Biochemist: How does a small protein grip a surface made largely of strands and loops, where greasy side chains lie among polar groups that must give up water on binding? That is the problem posed by this site on TRIM2_3, from Mytilus.

The target sequence is MKRKQIKETISLDSYNYGIALKDNQLIYSGYDKGIRMINLYDESISDIVRDNMPSECYIVTFRDNIYHTNNETNTVTCYNLQGEIQWNFQNKSVLMSPRGIDVDTDGNVYVVGFSSNNVVVISPDGHRYREILTRSDGLCNPTSLYYRGPMNQLVANYYNKAYLFNLN

The starting design, a 77-residue minibinder, is MAAYELSKEEVLEILKEKVLELAARNGIEVDDEHRARVSKNAEEQAPGLTIEDMMAVISGSSRVKDITPEGNIELRR

Structural biologist: Every structure and binding effect here is a model prediction, so experiments might show something different. Each round is compared with the reference, the best design so far, and its mutations are carried forward only if it does better.

Biochemist: Round one is M1F/M55Y. Binder Met1 lies against target Leu133 and Leu167, and binder Met55 against target Ser144, Val155, Asn157 and Ala162. Does the pair sacrifice binding strength?

Structural biologist: Yes, predicted strength falls sharply. No reliable binding arrangement emerges, so I can't describe new contacts. Rigid rings may not fit where flexible methionines do, but either mutation could be responsible.

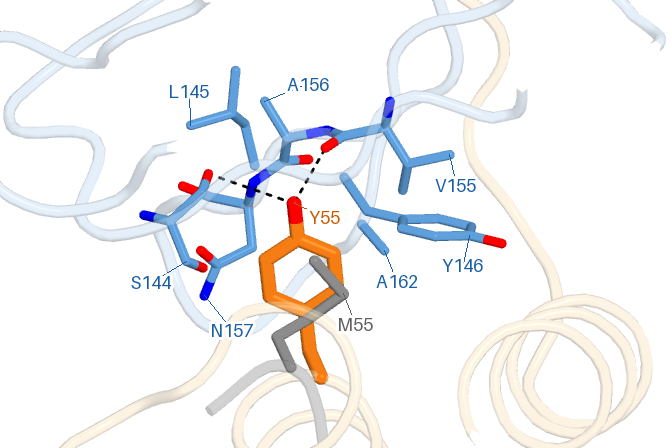
M55Y near target Ser144, Val155, Asn157 and Ala162, with the old side chain gray, the new one orange and target residues blue. The close-ups each come from a single predicted structure, whose polar contacts are dashed; some don't hold up in repeat predictions, and the text doesn't count them.

Biochemist: Next is E17F/I58M. Binder Glu17 forms a salt bridge with target Arg148, and binder Ile58 rests on target Tyr146. Does binding rise?

Structural biologist: Yes, it is predicted to rise, and this becomes the reference. Phe17 only grazes target Tyr146, while Met58 packs against it. The binder shifts, its Lys18 pairing with target Asp102 and its Met55 reaching target Leu145. Unbranched methionine may let the helix settle better, though the two mutations aren't separated.

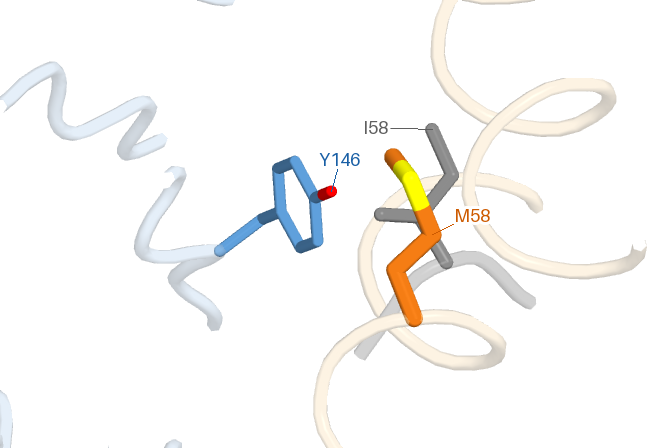
I58M beside target Tyr146.

Biochemist: How would you rate M55D/I67L? Binder Met55 now touches target Ser144, Leu145, Val155, Ala156, Asn157 and Ala162, and binder Ile67 lies on target Tyr17.

Structural biologist: Most likely very harmful, by the prediction. The binder moves, Asp55 retains only target Asn157, with a hydrogen bond, and Leu67 just brushes target Asp13 and Tyr15. A short carboxylate probably suits this largely nonpolar patch badly, since it covers little and is costly to strip of water.

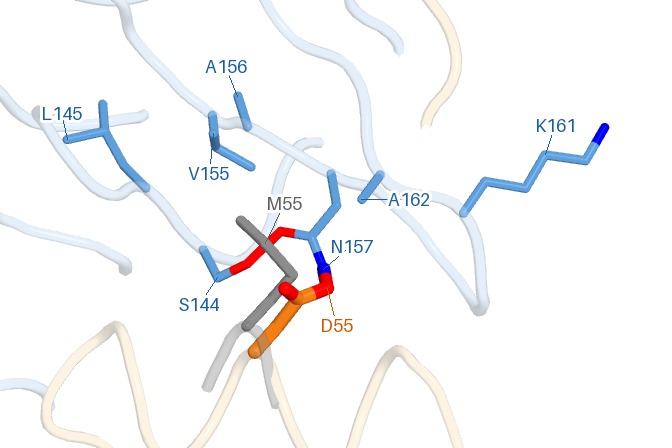
M55D among target Ser144, Leu145, Val155, Asn157 and Ala162.

Biochemist: Take N26S/M55L. Binder Asn26 skims target Ile19, and binder Met55 occupies that same patch. Is this a poorer binder than the reference?

Structural biologist: Yes, poorer in the model. Ser26 meets target Leu21, but Leu55 packs only against target Asn157 and Ala162. Greasiness alone seems insufficient, perhaps because branched leucine lacks methionine's reach.

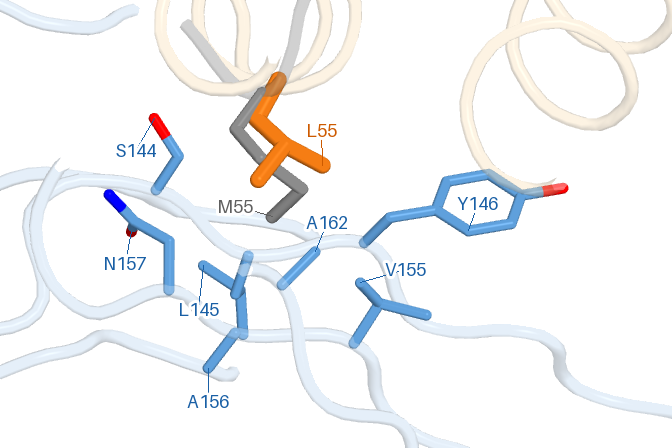
M55L with target Ser144, Val155, Asn157 and Ala162.

Biochemist: In E21F/G60W, binder Glu21 starts in faint contact with target Tyr146, and binder Gly60 makes a backbone hydrogen bond with target Ile59. Is recognition compromised?

Structural biologist: Yes, severely, the model suggests, and it finds no convincing placement for the binder. With glycine's backbone so close to the target there may be no room for tryptophan, although Phe21 could contribute too.

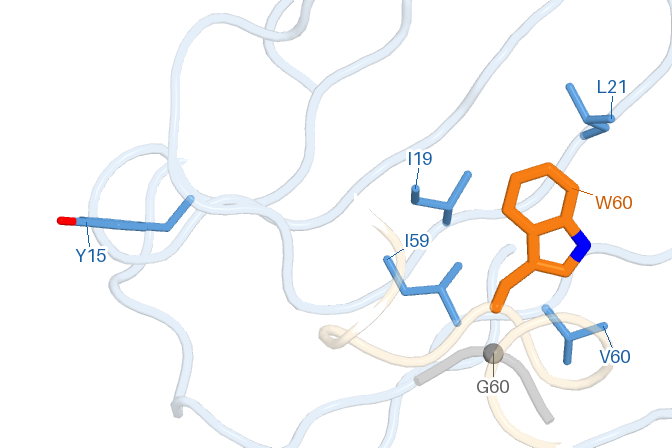
G60W near target Ile19, Leu21, Ile59 and Val60.

Biochemist: Then M1L/I51E. Binder Met1 touches target Leu133 and Leu167. Binder Ile51 packs against target Asn160, Lys161 and Ala162, with a backbone hydrogen bond to Asn160. Should this pair be avoided?

Structural biologist: Yes, computed binding drops. Leu1 keeps target Leu133 and adds a backbone hydrogen bond to target Asp137, but loses Leu167. Glu51 trades its packing for a hydrogen bond to the backbone of target Ala162. The new polar bonds apparently don't repay the lost nonpolar contact.

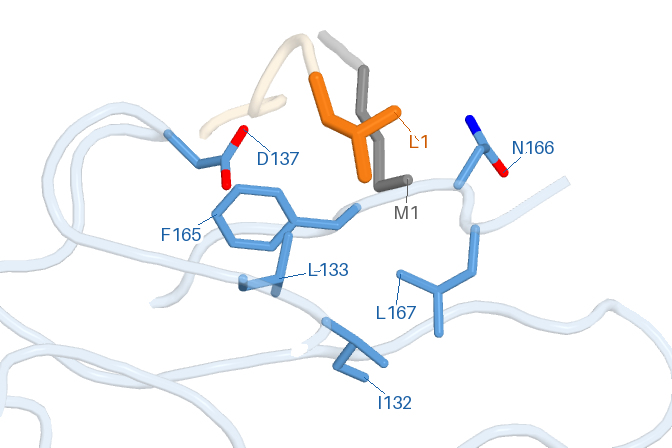
M1L near target Leu133, Asp137 and Leu167.

Biochemist: Now Y4K/F17E. Binder Tyr4 bonds backbone to backbone with target Leu164, and binder Phe17 hardly reaches target Tyr146. Is strength sacrificed?

Structural biologist: No, predicted strength improves, giving a new reference that still carries Met58. Lys4 keeps the backbone bond. The restored Glu17 regains its salt bridge with target Arg148 and hydrogen bonds to target Tyr146. Those bonds plausibly outweigh binder Glu21 now sitting near the like-charged target Asp102, but Lys4 may also help.

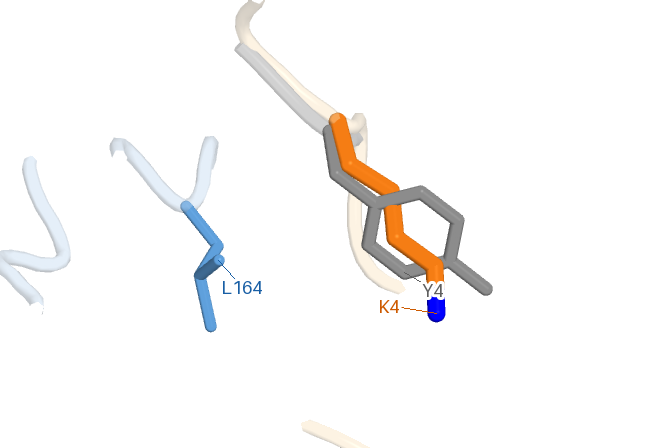
Y4K beside target Leu164.

Biochemist: With A3Q/G60I, binder Ala3 starts against target Tyr163 and Phe165, and binder Gly60 has its backbone bond to target Ile59. Does binding go up?

Structural biologist: No, it falls in the prediction. Both positions keep those contacts, yet binder Lys18 loses target Asp102, and binder Arg25 loses its hydrogen bond to the backbone of target Val103. Added bulk may be nudging the first helix away.

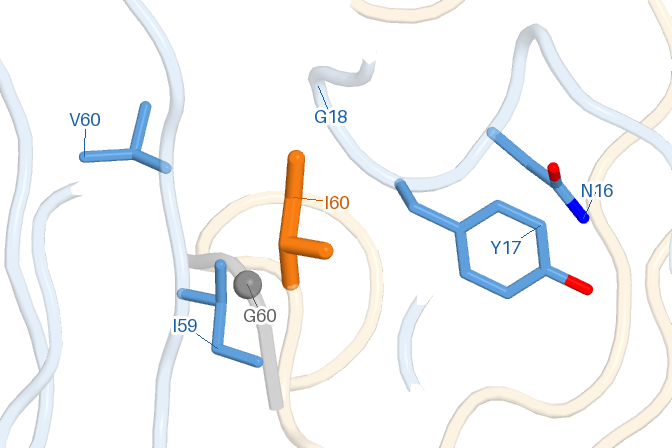
G60I near target Tyr17, Ile59 and Val60.

Biochemist: What is your rating of K4R/L6A? Binder Lys4 bonds to the backbone of target Leu164. Binder Leu6 packs against target Val155, Ala162 and Leu164, and also bonds to the Ala162 backbone.

Structural biologist: Probably harmful, as modelled. Both backbone bonds survive, but Ala6 no longer reaches target Val155. I suspect the smaller side chain leaves this hydrophobic patch underfilled.

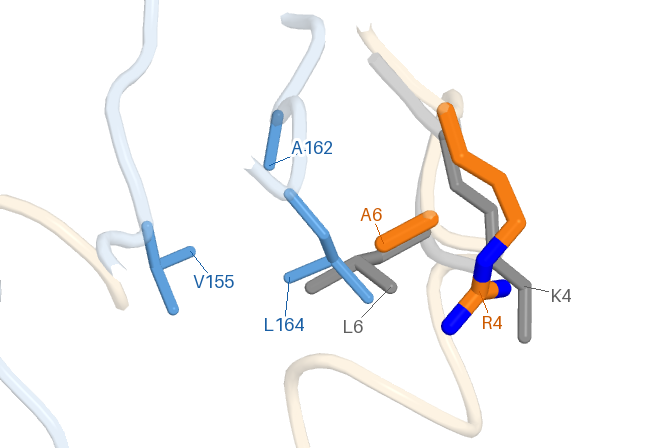
L6A and K4R with target Val155, Ala162 and Leu164.

Biochemist: Consider N26S/M55G. Binder Asn26 now packs on target Leu21 and hydrogen bonds to its backbone, while binder Met55 spans target Ser144 and Leu145 across to Ala162. Is the variant a poorer binder?

Structural biologist: Yes, it is predicted to be far poorer. Ser26 keeps the packing without the bond, and Gly55 offers only a backbone hydrogen bond to target Ser144. Glycine probably leaves a cavity and loosens the helix. N26S with Leu55 costs less, although against an earlier reference, which points toward position 55.

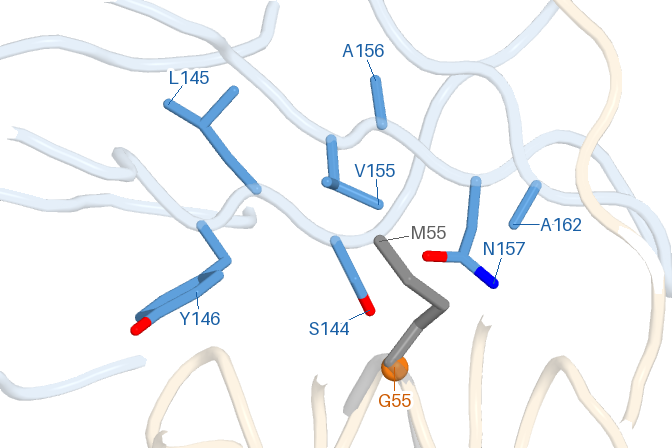
M55G with target Ser144, Leu145, Val155 and Ala162.

Biochemist: Next comes S59A/D66L. Binder Ser59 touches target Tyr58 and Ser144 and hydrogen bonds to the backbones of target Ile101 and Leu145. Binder Asp66 skirts target Ser14, Tyr15 and Asn16. Does recognition suffer?

Structural biologist: Yes, modelled recognition is compromised. Ala59 preserves the packing but loses both hydrogen bonds, and Leu66 only brushes target Leu26. The missing hydroxyl is the likely cause, since it leaves target backbone groups without their partner.

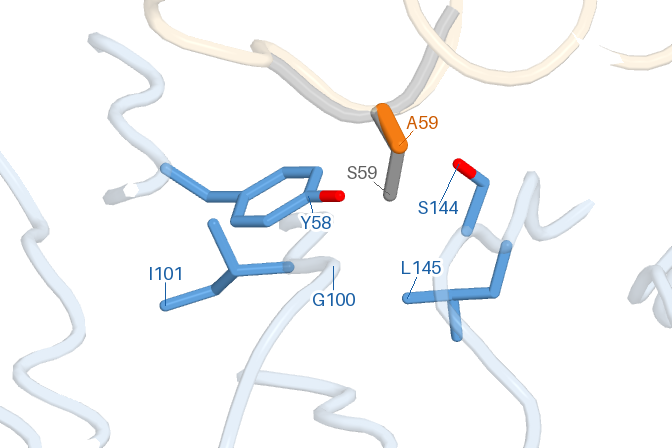
S59A among target Tyr58, Ile101, Ser144 and Leu145.

Biochemist: What about M58Y/P69V? Binder Met58 rests on target Tyr146, and binder Pro69 has no lasting contact. Is this one to avoid?

Structural biologist: Yes, binding is expected to drop. Tyr58 still meets target Tyr146, and Val69 gains target Leu40 and a backbone bond with target Glu8. But the binder shifts, and its Met55 loses target Leu145. New contacts at the edge may come at the expense of the central fit.

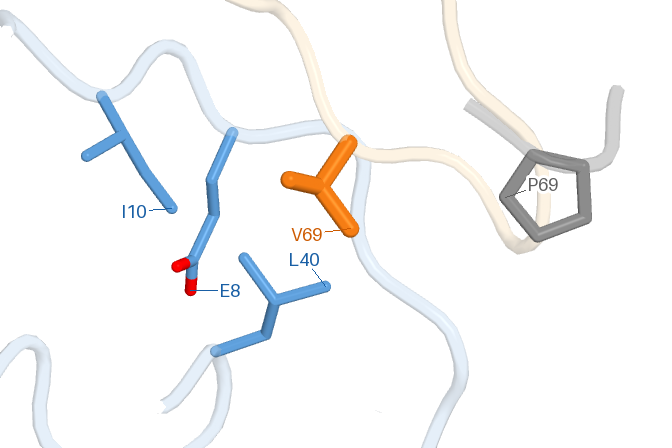
P69V near target Glu8, Ile10 and Leu40, with the old binder laid onto the new pose.

Biochemist: M58I/D66T again changes the binder methionine on target Tyr146, along with the aspartate skirting target Ser14 to Asn16. Does it cost binding strength?

Structural biologist: Yes, the model says strength is lost. Ile58 still packs on target Tyr146, and Thr66 grazes target Asn16. Binder Glu21 and Arg25 lose their hydrogen bonds to target Tyr146 and Val103. That fits a preference for methionine at 58, though Thr66 clouds the comparison.

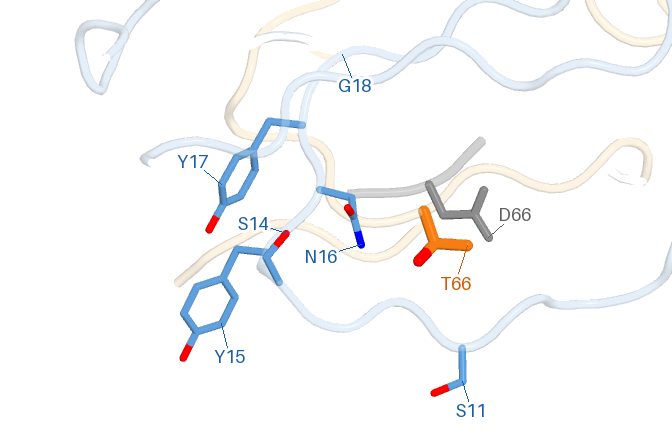
D66T near target Ser14, Tyr15 and Asn16.

Biochemist: In L6A/S61T, binder Leu6 begins on target Val155, Ala162 and Leu164, and binder Ser61 on target Tyr58. Does binding increase?

Structural biologist: No, computed binding falls steeply. Ala6 again misses target Val155, while Thr61 stays on target Tyr58. Binder Glu17 loses its bond to target Tyr146, and binder Lys18 its salt bridge. The drop exceeds that for K4R/L6A, so threonine's extra methyl may add a penalty, though its own contacts don't show why.

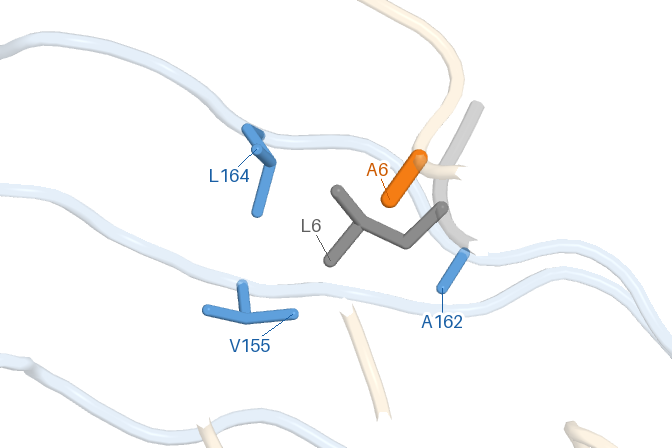
L6A with target Val155, Ala162 and Leu164.

Biochemist: Rate A56G/G60M. Binder Ala56 lightly touches target Ser144, and binder Gly60 bonds to the backbone of target Ile59.

Structural biologist: The prediction makes it most likely harmful. Gly56 remains a marginal contact, and Met60 loses the backbone bond, merely skimming target Cys57, Tyr58 and Ile59. The binder shifts, and its Ser59 lets go of target Ile101. Even a flexible side chain seems awkward at 60, although Gly56 could also weaken the helix.

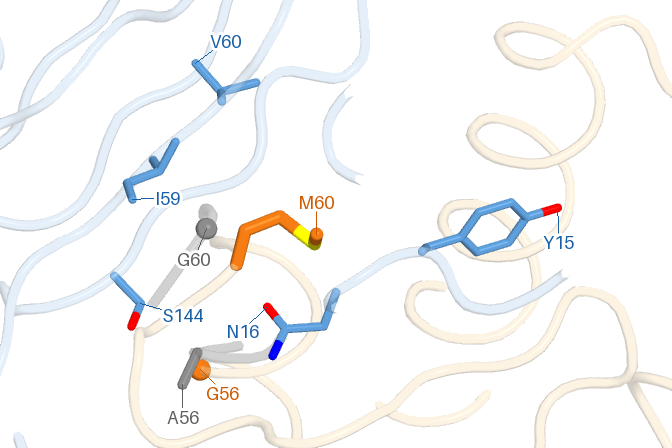
G60M and A56G near target Ile59, Val60 and Ser144.

Biochemist: Now A3I/R25W. Binder Ala3 sits against target Tyr163 and Phe165. Binder Arg25 lies on target Phe62 and hydrogen bonds to the backbone of target Val103. Does this bind less well than the reference?

Structural biologist: Yes, it is a poorer binder by the prediction. Ile3 adds target Asp137, and Trp25 packs against target Phe62 and Arg63 but loses the hydrogen bond. Extra surface contact may not replace arginine's long-reaching donor.

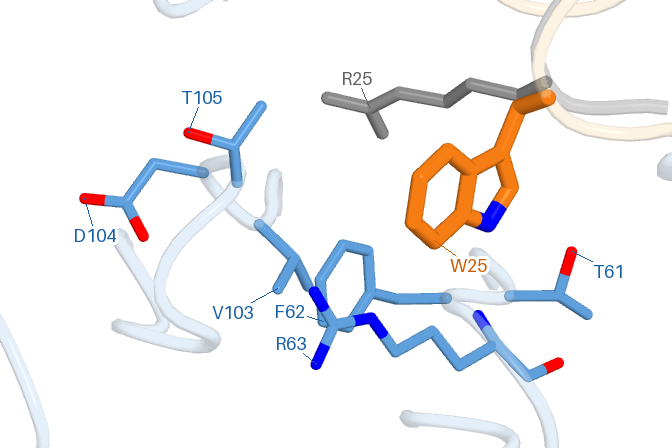
R25W near target Phe62, Arg63 and Val103.

Biochemist: For T50Y/S59Y, binder Thr50 just reaches target Asn160, and binder Ser59 sits by target Tyr58 and Ser144, bonding to the Ile101 and Leu145 backbones. Is recognition impaired?

Structural biologist: Yes, badly, in the model. Tyr50 packs on target Asn160, and Tyr59 keeps its packing partners but neither hydrogen bond. The binder moves, and its Gly60 loses target Ile59. Tyrosine's hydroxyl probably lies too far out to stand in for serine's.

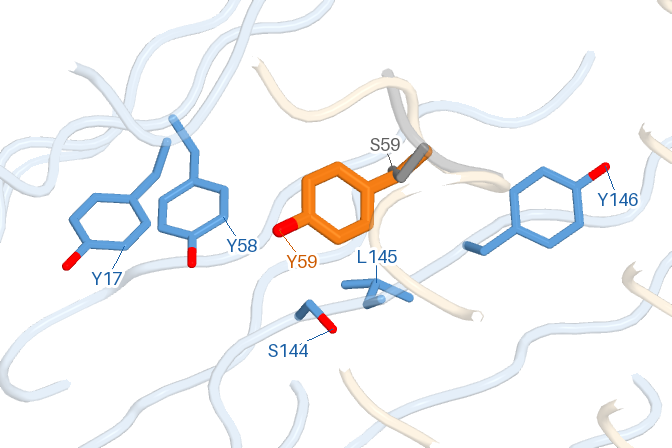
S59Y near target Tyr58, Ser144 and Leu145, with the old binder laid onto the new pose.

Biochemist: With A3I/K65L, binder Ala3 starts on target Tyr163 and Phe165, and binder Lys65 grazes target Asn16. Should it be avoided?

Structural biologist: Yes, predicted binding declines. The binder shifts, Ile3 keeps only target Phe165, and Leu65 finds no stable partner. These small contact changes don't clearly explain the result.

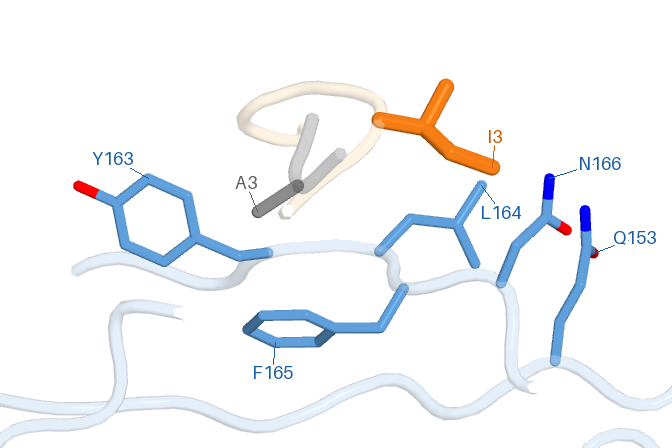
A3I near target Tyr163 and Phe165.

Biochemist: Which design is best overall?

Structural biologist: The reference from round seven, which differs from the start by Y4K/I58M, with Glu17 restored. It is predicted to bind far better than the start, with a confidently modelled interface.

Its sequence is MAAKELSKEEVLEILKEKVLELAARNGIEVDDEHRARVSKNAEEQAPGLTIEDMMAVMSGSSRVKDITPEGNIELRR

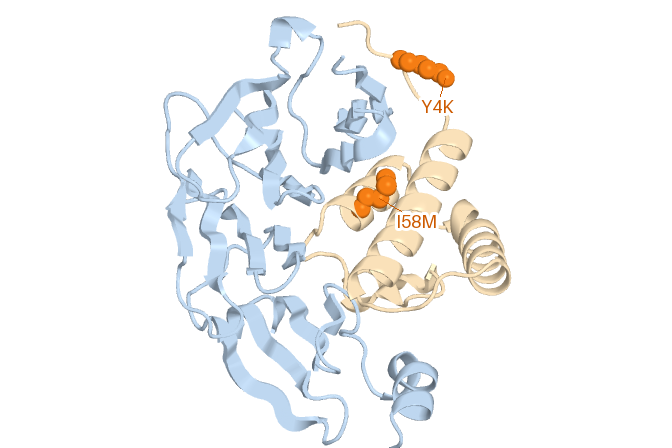
The final complex, with the target pale blue, the binder pale orange and side chains that differ from the start as orange spheres.

Biochemist: So what does this target want from a binder?

Structural biologist: Mutations come in pairs here, so individual assignments are inferences. The predictions favor well-fitted nonpolar side chains: binder Met55 across target Leu145, Val155 and Ala162, Leu6 on target Val155 and Leu164, Met58 on target Tyr146, and Ile51 by target Asn160 and Lys161.

They also favor precise polar partners: binder Glu17 for target Arg148 and Tyr146, Lys18 for target Asp102, Arg25 for the target Val103 backbone, and a small hydroxyl at binder 59 for the target Ile101 and Leu145 backbones. Binder 60 seems best left as glycine, close against target Ile59.

They argue against charge at binder 51 or 55, shrinking 6 or 55, bulk at 55, 59 or 60, and trading well-placed hydrogen bonds for extra contact at the rim.